Engineer: The target is bacterial tRNA-specific adenosine deaminase. The site spans strands and neighbouring loops and helices.

Target sequence: MSFAIPEPPGLSHEYWMSQAMTLAAAAGEFGEVPVGAVIVDSQGQVVSTGANRRQRDNDPTAHAEIIALRQAGQILGTWYLTECTLYVTLEPCPMCTGAILQARIKTLIYGTTDPKAGAMGTVINIPTSPAAFHRLEVIGGVLGEDCRAQLQGWFREHRQRAKEKFPQE

Starting two-helix minibinder: DEDERINMLKQPVLIKYLTEHLDLSARLRKLEAQGGKDAKGERETRAKLRIVNRLIRKTRKEIRKVAIREASRKVEAAKAAQ

The predicted pose of the binder on its target:
Amino acid sequence: MSFAIPEPPGLSHEYWMSQAMTLAAAAGEFGEVPVGAVIVDSQGQVVSTGANRRQRDNDPTAHAEIIALRQAGQILGTWYLTECTLYVTLEPCPMCTGAILQARIKTLIYGTTDPKAGAMGTVINIPTSPAAFHRLEVIGGVLGEDCRAQLQGWFREHRQRAKEKFPQE
Amino acid sequence: DEDERINMLKQPVLIKYLTEHLDLSARLRKLEAQGGKDAKGERETRAKLRIVNRLIRKTRKEIRKVAIREASRKVEAAKAAQ
């Protein structure tokens, strides 16, 4: 017999999002857009972490969600992450939403919306589309203001660096 | 309550080990891409990964043990209240 472990107040969605935010801050110190993620299993244990590593790894797919999904597979020894919850500070893009569906994640929880590429309802809604072969529960806005402030603060501080790297514009 | 406090203390430790695992894995991939030019570095990185994986497994087992104990106490308390 297996049963779900209740989520006590000290291990709330806000708790896990705050851990994702700490990972995001560390990525920001490395010059990455500060997005962080954690994956938690049905027993309330963290199974993986992720943070943007596109610059460090020269990998255009190294988003926080992808990093966390790959590590979870390694740690758990399975690609099948049913009953897992993924916390991420920024609404997933289409690439990451597809990966989350492929991994059979039960619940996706995000902090702030992404007006450029948010695929959980902001720009497009992949989980409710005909392409969604897996039912994904989506909850947004967990520590949403804090996640937004973290991201906006980073862009404000790193505006000069972004201009030098992408001098368009 | 005490089990809840222990769990909260152990989850950040587990996150630290998982983050180290990511860094070591990335380092190993870079070393492997060099085609064996730094065999000592590869050997050392693999050894560190084995240690971190053991720590991850140990810490997860500790957290699971606490969670099972708390769930058992809640079941017993609910039975006693009937």
């Amino acid at each position: 017999m297996s049963f779900a472990i209740p989520e006590p107040p000290g291990l709330s969605h806000e708790y896990w999002m705050s851990q994702a935010m700490t990972l995001a801050a560390a990525a920001g110190e490395f010059g990455e857009v500060p997005v962080g993620a954690v994956i938690v299993d049905s027993q309330g244990q963290v199974v993986s972490t992720g943070a943007n590593r596109r610059q460090r790894d020269n990998d255009p797919t190294a988003h926080a969600e992808i990093i966390a999904l790959r590590q979870a597979g390694q740690i758990l020894g399975t690609w099948y992450l049913t009953e897992c919850t993924l916390y991420v500070t920024l609404e997933p893009c289409p690439m990451c939403t597809g990966a989350i569906l492929q991994a059979r994640i039960k619940t996706l929880i995000y902090g702030t919306t992404d007006p450029k590429a948010g695929a959980m309802g902001t720009v497009i809604n992949i989980p409710t589309s005909p392409a969604a072969f897996h039912r994904l529960e989506v909850i947004g806005g967990v520590l949403g203001e804090d996640c937004r402030a973290q991201l906006q603060g980073w862009f404000r501080e790193h505006r000069q660096r972004a201009k030098e790297k992408f001098p368009q514009e | 309550d005490e089990d809840e406090r222990i769990n909260m203390l152990k989850q950040p430790v587990l996150i630290k080990y998982l983050t180290e695992h990511l860094d070591l894995s990335a380092r190993l991939r870079k070393l492997e891409a060099q085609g064996g030019k730094d065999a000592k570095g590869e050997r050392e990185t693999r050894a560190k990964l084995r240690i971190v994986n053991r720590l991850i497994r140990k810490t997860r087992k500790e957290i699971r043990k606490v969670a099972i104990r708390e769930a058992s106490r809640k079941v017993e308390a609910a039975k006693a209240a009937q």

Analyst: Every structure and outcome here is computed, with nothing measured experimentally. Each candidate adds mutations to the template, the best design so far.

Engineer: What about histidine in place of Leu14 and glutamine in place of Thr19, on the binder's first helix?

Analyst: That ranks far worse. His14 keeps leucine's contact with target Val46, and both new residues add hydrogen bonds. These may not repay the cost of burying polar groups.

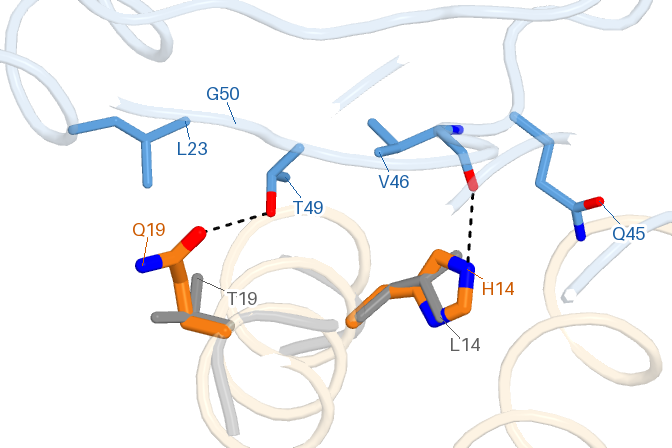
His14 and Gln19 near target Val46 and Thr49, with old side chains gray, new ones orange and target residues blue. Dashes in these pictures mark polar contacts in a single prediction; the text goes by what most predictions agree on, which may be fewer bonds.

Engineer: Arginine in place of Glu4, and lysine in place of Leu18?

Analyst: A much weaker binder is expected, with no reliable pose. Leu18 nestles between the target's Val46–Thr49 stretch and its helical Gln71 and Ile75, where a charge is probably unwelcome.

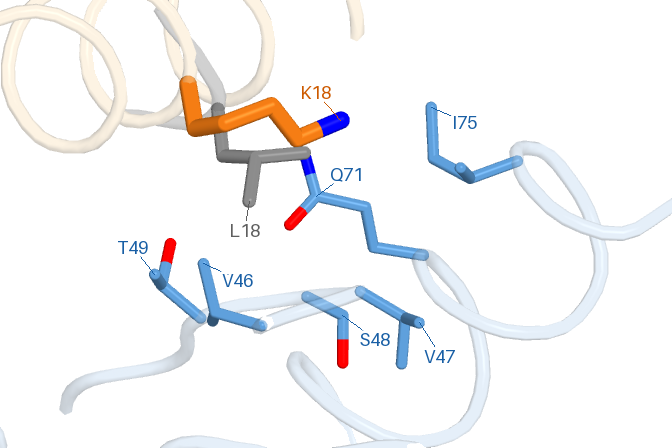
Lys18, overlaid on the template's pose, near target Val46 and Ile75.

Engineer: Tyrosine in place of Leu14, with serine in place of Arg64 on the second helix?

Analyst: This comes out far behind in the prediction, its placement uncertain. Tyrosine might crowd target Val46, while serine may be too short for arginine's hydrogen bond to target Gln43.

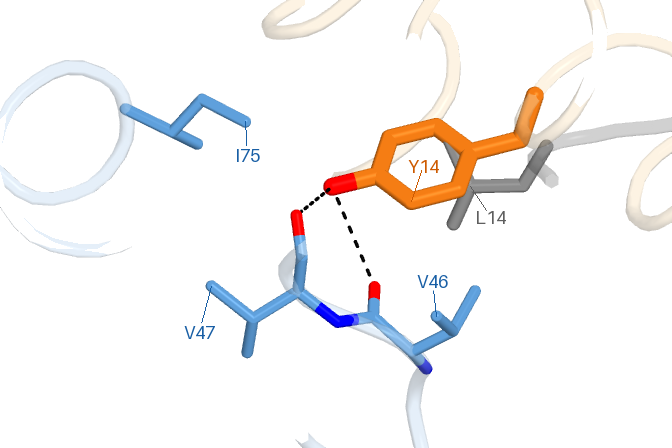
Tyr14 near target Val46, Val47 and Ile75.

Engineer: Arginine in place of Gln11, and tyrosine in place of Leu18?

Analyst: The pair ranks far worse, and its contacts are unresolved. In the template, Gln11 rests against target Trp16 and hydrogen-bonds to the backbone of target Gly44 and Val46, a fit arginine may not reproduce.

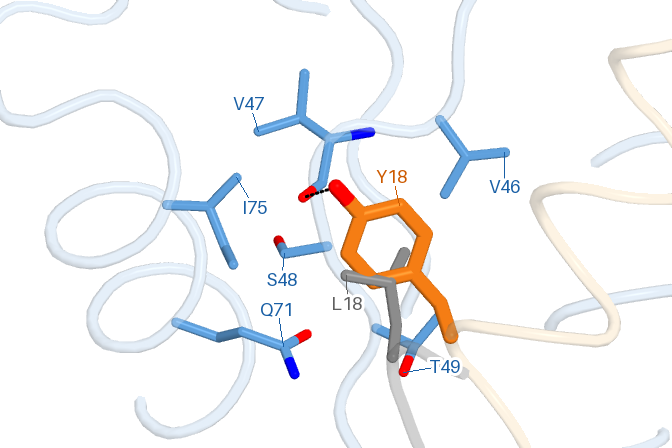
Tyr18 near target Val46 and Gln71.

Engineer: Arginine in place of Leu18, and leucine in place of Ile56?

Analyst: They are expected to reduce affinity sharply. Both original residues touch target Ile75. No dependable pose emerges, but arginine plausibly disrupts this hydrophobic patch.

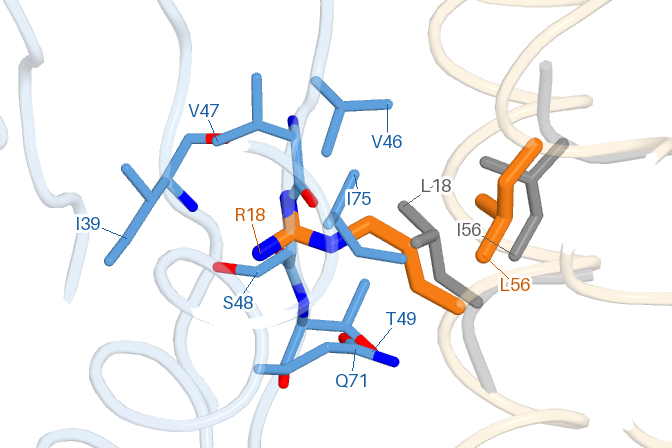
Arg18 and Leu56, overlaid on the template's pose, near target Ile75.

Engineer: Take glutamate in place of Pro12, methionine in place of Leu14, valine in place of Thr19 and asparagine in place of Asp23.

Analyst: That candidate ranks far worse and cannot be placed confidently. Neutral asparagine cannot keep Asp23's salt bridges to target Arg53 and Arg56, one possible cause among several.

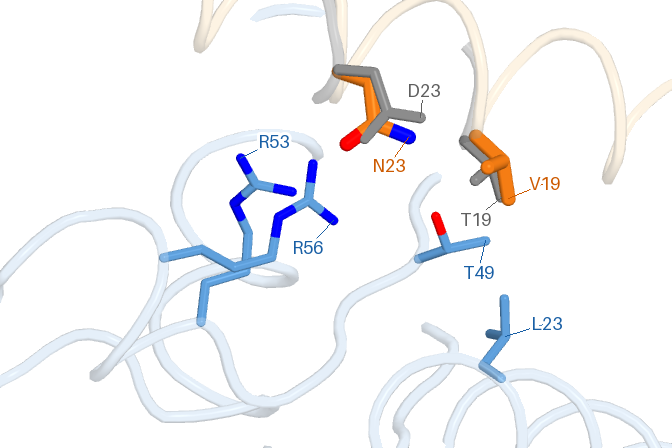
Val19 and Asn23, overlaid on the template's pose, near target Thr49, Arg53 and Arg56.

Engineer: Glutamine in place of Met8, and phenylalanine in place of Leu22?

Analyst: A weaker binder is expected. Position 8 trades target Gly10 and Tyr15 for Leu11. Phe22 still touches target Ile67 but exchanges Gln71 for Arg53. Either shift could be responsible.

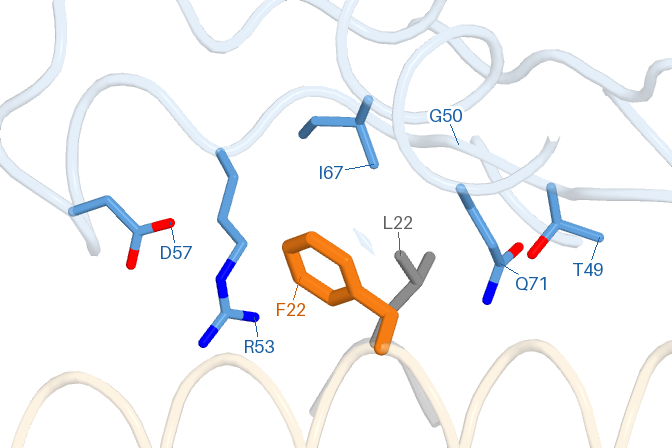
Phe22 near target Arg53, Ile67 and Gln71.

Engineer: Leucine in place of Gln11, with tyrosine in place of Leu18?

Analyst: It ranks far worse, without a trustworthy pose. Leucine lacks glutamine's hydrogen-bonding amide, and tyrosine may be too bulky for Leu18's niche.

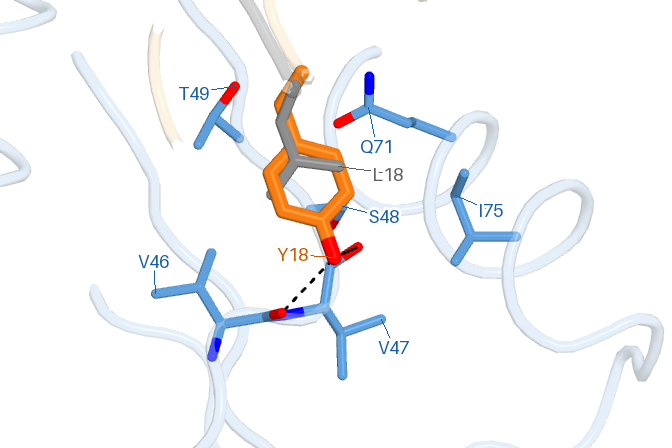
Tyr18 near target Ser48, Thr49 and Ile75.

Engineer: How about serine in place of Asn7, asparagine in place of Leu22, glutamate in place of Asp23 and lysine in place of Arg43?

Analyst: This ranks better and becomes the template. Where leucine only packed, Asn22 hydrogen-bonds to target Gln71 and to Thr49's side chain and backbone. Glu23 keeps both salt bridges, while Ser7 and Lys43 make no lasting contact. Asn22 seems the likeliest contributor, though it is not isolated.

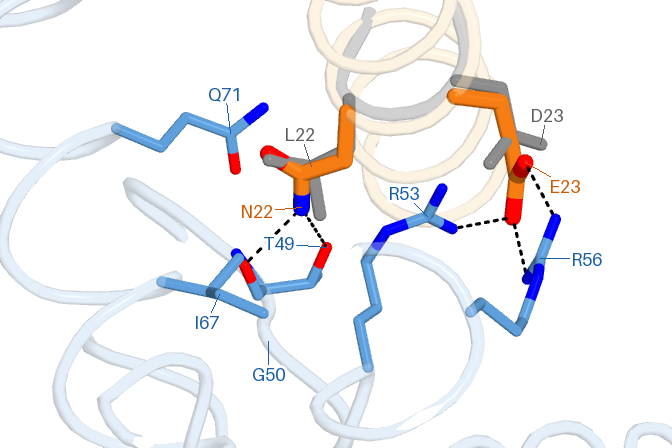
Asn22 and Glu23 near target Thr49, Arg53, Arg56 and Gln71.

Engineer: Alanine in place of Thr19, tyrosine in place of Ala26, valine in place of Asn53 and histidine in place of Ile63?

Analyst: The candidate comes out behind in the prediction. Tyr26 leans against target Arg53 and Asp57, and His63 adds a hydrogen bond to target Gln45. However, binder Gln11 loses its bond to target Gly44, which may matter more.

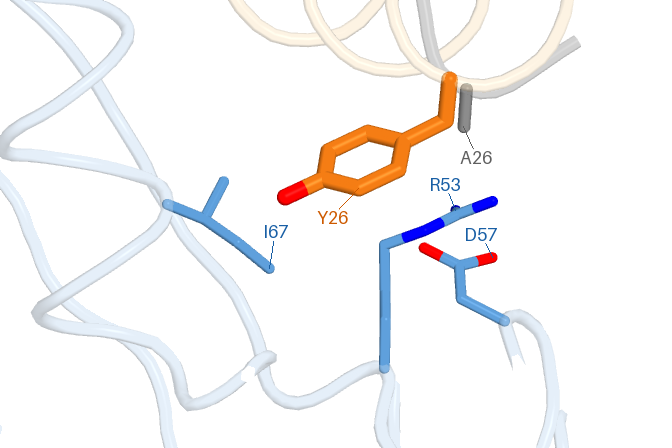
Tyr26 near target Arg53 and Asp57.

Engineer: Leucine in place of Pro12, valine in place of Ile15, aspartate in place of Glu23 and methionine in place of Ile63?

Analyst: The ranking hardly moves, so the template stays. Smaller Val15 gives up target Gln19 and Thr49 but retains Val46. Asp23 preserves both salt bridges, Met63 still meets target Gln45, and Leu12 only grazes the surface.

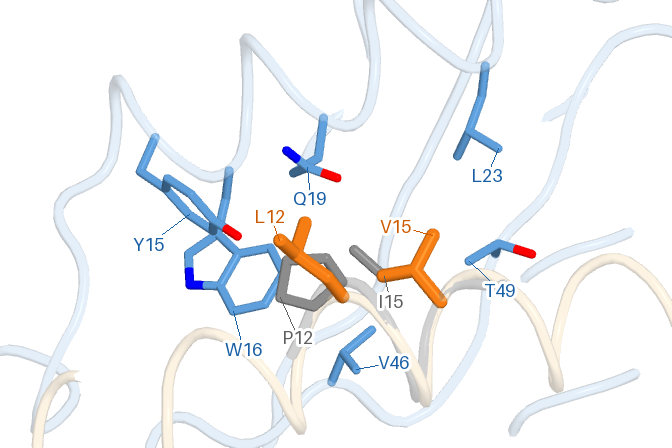
Val15 and Leu12 near target Tyr15, Gln19 and Val46.

Engineer: Isoleucine in place of Leu18, alanine in place of Asn22, aspartate in place of Glu23 and lysine in place of Arg60?

Analyst: This is expected to be a much weaker binder. The pose shifts, Ile18 fills less of leucine's niche, Ala22 loses asparagine's hydrogen bonds, and Asp23 bridges only to target Arg53. Lys60 drops arginine's links to target Asp41 and Val46. Any of these losses could contribute.

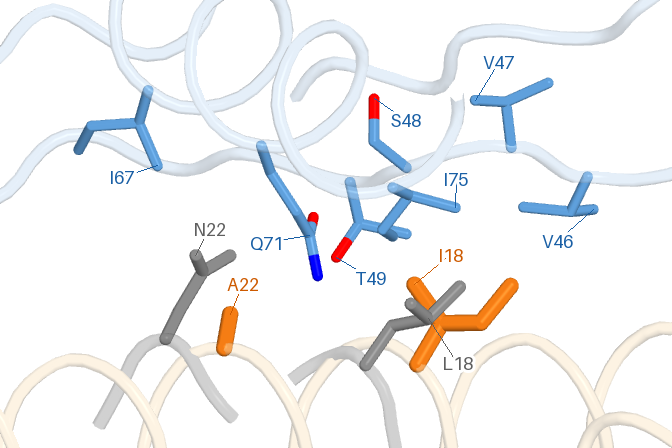
Ile18 and Ala22 near target Val46, Thr49 and Gln71.

Engineer: Asparagine in place of His21, and glutamine in place of Arg64?

Analyst: They come out about level and are not kept. Asn21 preserves the hydrogen bond to target Gln71. Gln64 loses the one to target Gln43, suggesting it is dispensable, though binder Thr19 gains one to target Thr49.

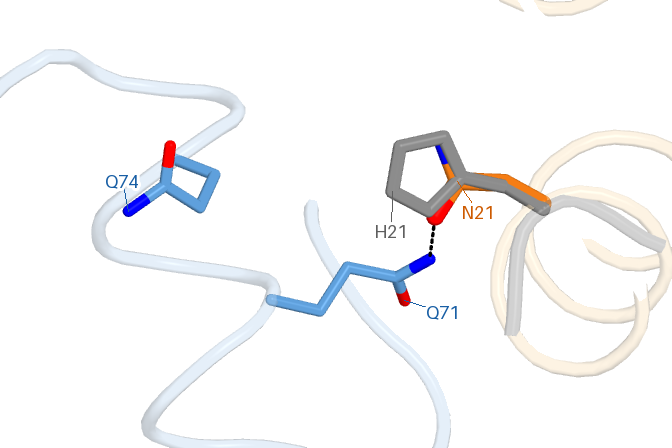
Asn21 near target Gln71 and Gln74.

Engineer: Lysine in place of Ala26, and leucine in place of Arg60?

Analyst: Together they are expected to reduce affinity greatly. Lys26 gains a salt bridge to target Asp57, but Leu60 forfeits arginine's bridge to target Asp41 and its hydrogen bonds to Gln45 and Val46. Packing alone apparently cannot replace that network.

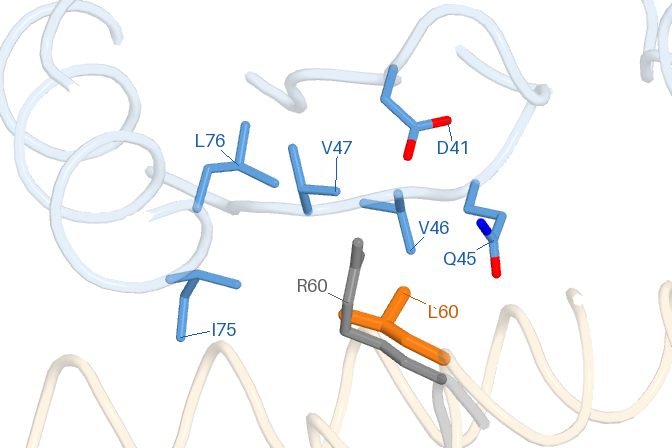
Leu60 near target Asp41, Gln45 and Val47.

Engineer: Glutamate in place of Pro12, and valine in place of Thr19?

Analyst: The pair comes out ahead in the prediction and becomes the template. Glu12 hydrogen-bonds to target Tyr15, which proline only brushed, and binder Met8 now packs there too. Removing proline may also steady the helix. Val19, like threonine, makes only glancing contact. Both mutations appeared in an earlier losing candidate, which points suspicion at its Met14 or Asn23.

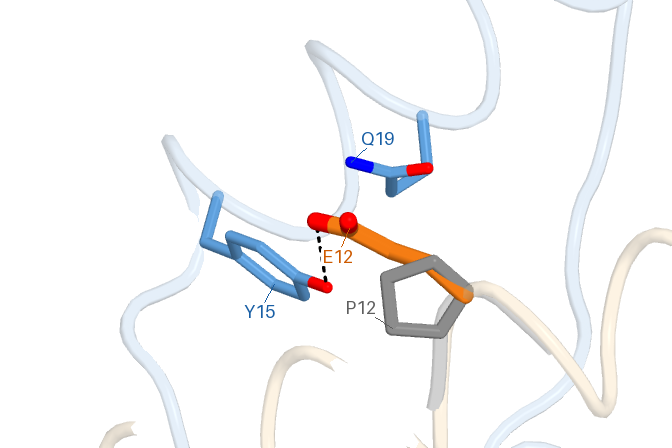
Glu12 near target Tyr15 and Gln19.

Engineer: Glutamine in place of Val19, asparagine in place of His21, aspartate in place of Asn22 and tyrosine in place of Arg64?

Analyst: That ranks worse. Asp22 gains a salt bridge to target Arg53 but surrenders the hydrogen bonds to Thr49 and Gln71, plausibly a poor trade. Positions 21 and 64 also lose their packing against target Ile75 and Pro8, respectively.

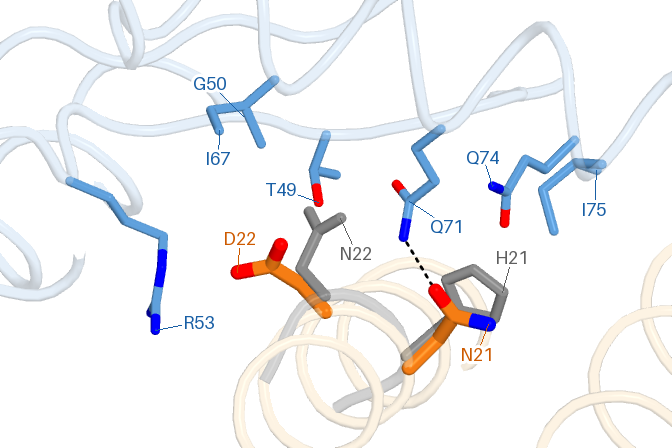
Asp22 and Asn21 near target Thr49, Arg53 and Gln71.

Engineer: Isoleucine in place of Met8, histidine in place of Ile15, serine in place of Asn22 and tryptophan in place of Gln82?

Analyst: The prediction puts this far behind, with no settled pose. Histidine may fit badly where Ile15 meets target Gln19, Val46 and Thr49, and serine may not reach Asn22's partners.

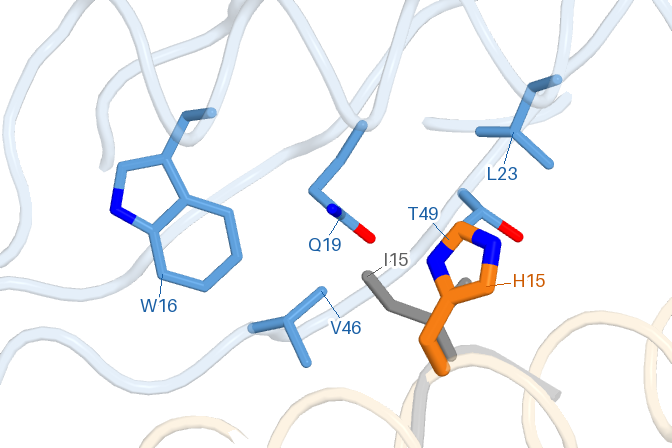
His15 near target Gln19, Val46 and Thr49.

Engineer: Lysine in place of Glu4, and alanine in place of Glu76?

Analyst: Predicted affinity is essentially unchanged, so neither is kept. Neither glutamate holds the target steadily in this template, and Lys4's new contact with target Leu11 brings no evident benefit.

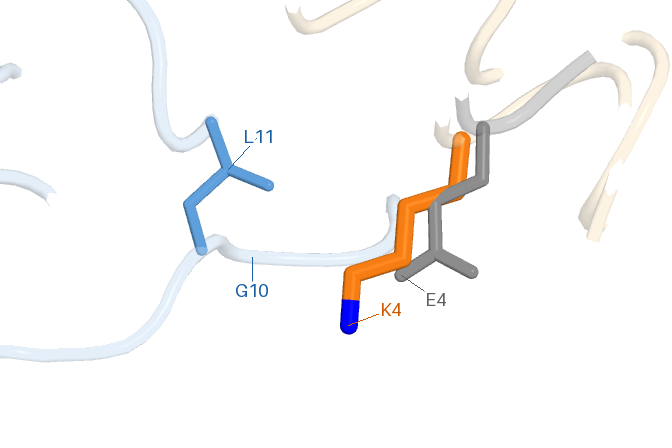
Lys4 near target Gly10 and Leu11.

Engineer: Which design is best overall?

Analyst: The one carrying Ser7, Glu12, Val19, Asn22, Glu23 and Lys43, which ranks far better than the start.

Its sequence: DEDERISMLKQEVLIKYLVEHNELSARLRKLEAQGGKDAKGEKETRAKLRIVNRLIRKTRKEIRKVAIREASRKVEAAKAAQ

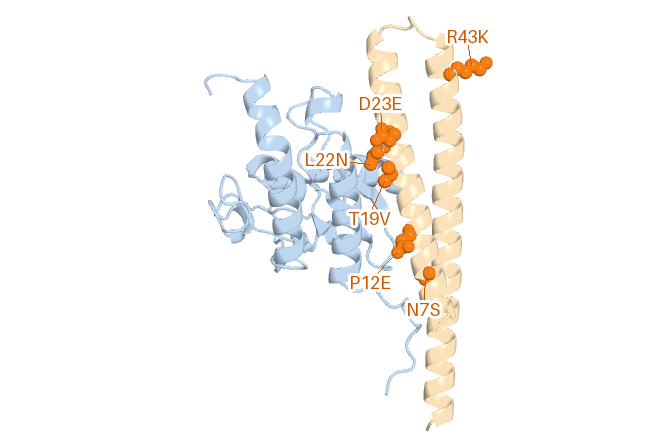
The final complex, with the target pale blue, the binder pale orange and mutated side chains as orange spheres.

Engineer: What does this target want from a binder?

Analyst: The predictions favor an aliphatic core of Leu14, Ile15, Leu18 and Ile56 over target Val46 and Ile75. Around it they favor well-placed polar groups: Gln11 for the target's loop backbone, Glu12 for target Tyr15, Asn22 for target Thr49 and Gln71, an acid at 23 for target Arg53 and Arg56, and Arg60 for target Asp41. Binder positions 4, 21 and 63 appear more tolerant.

Because mutations come in groups, individual roles remain inferences. Still, the predictions argue against charges or aromatic rings in the core, and against trading the hydrogen bonds of Asn22 or Arg60 for a salt bridge elsewhere.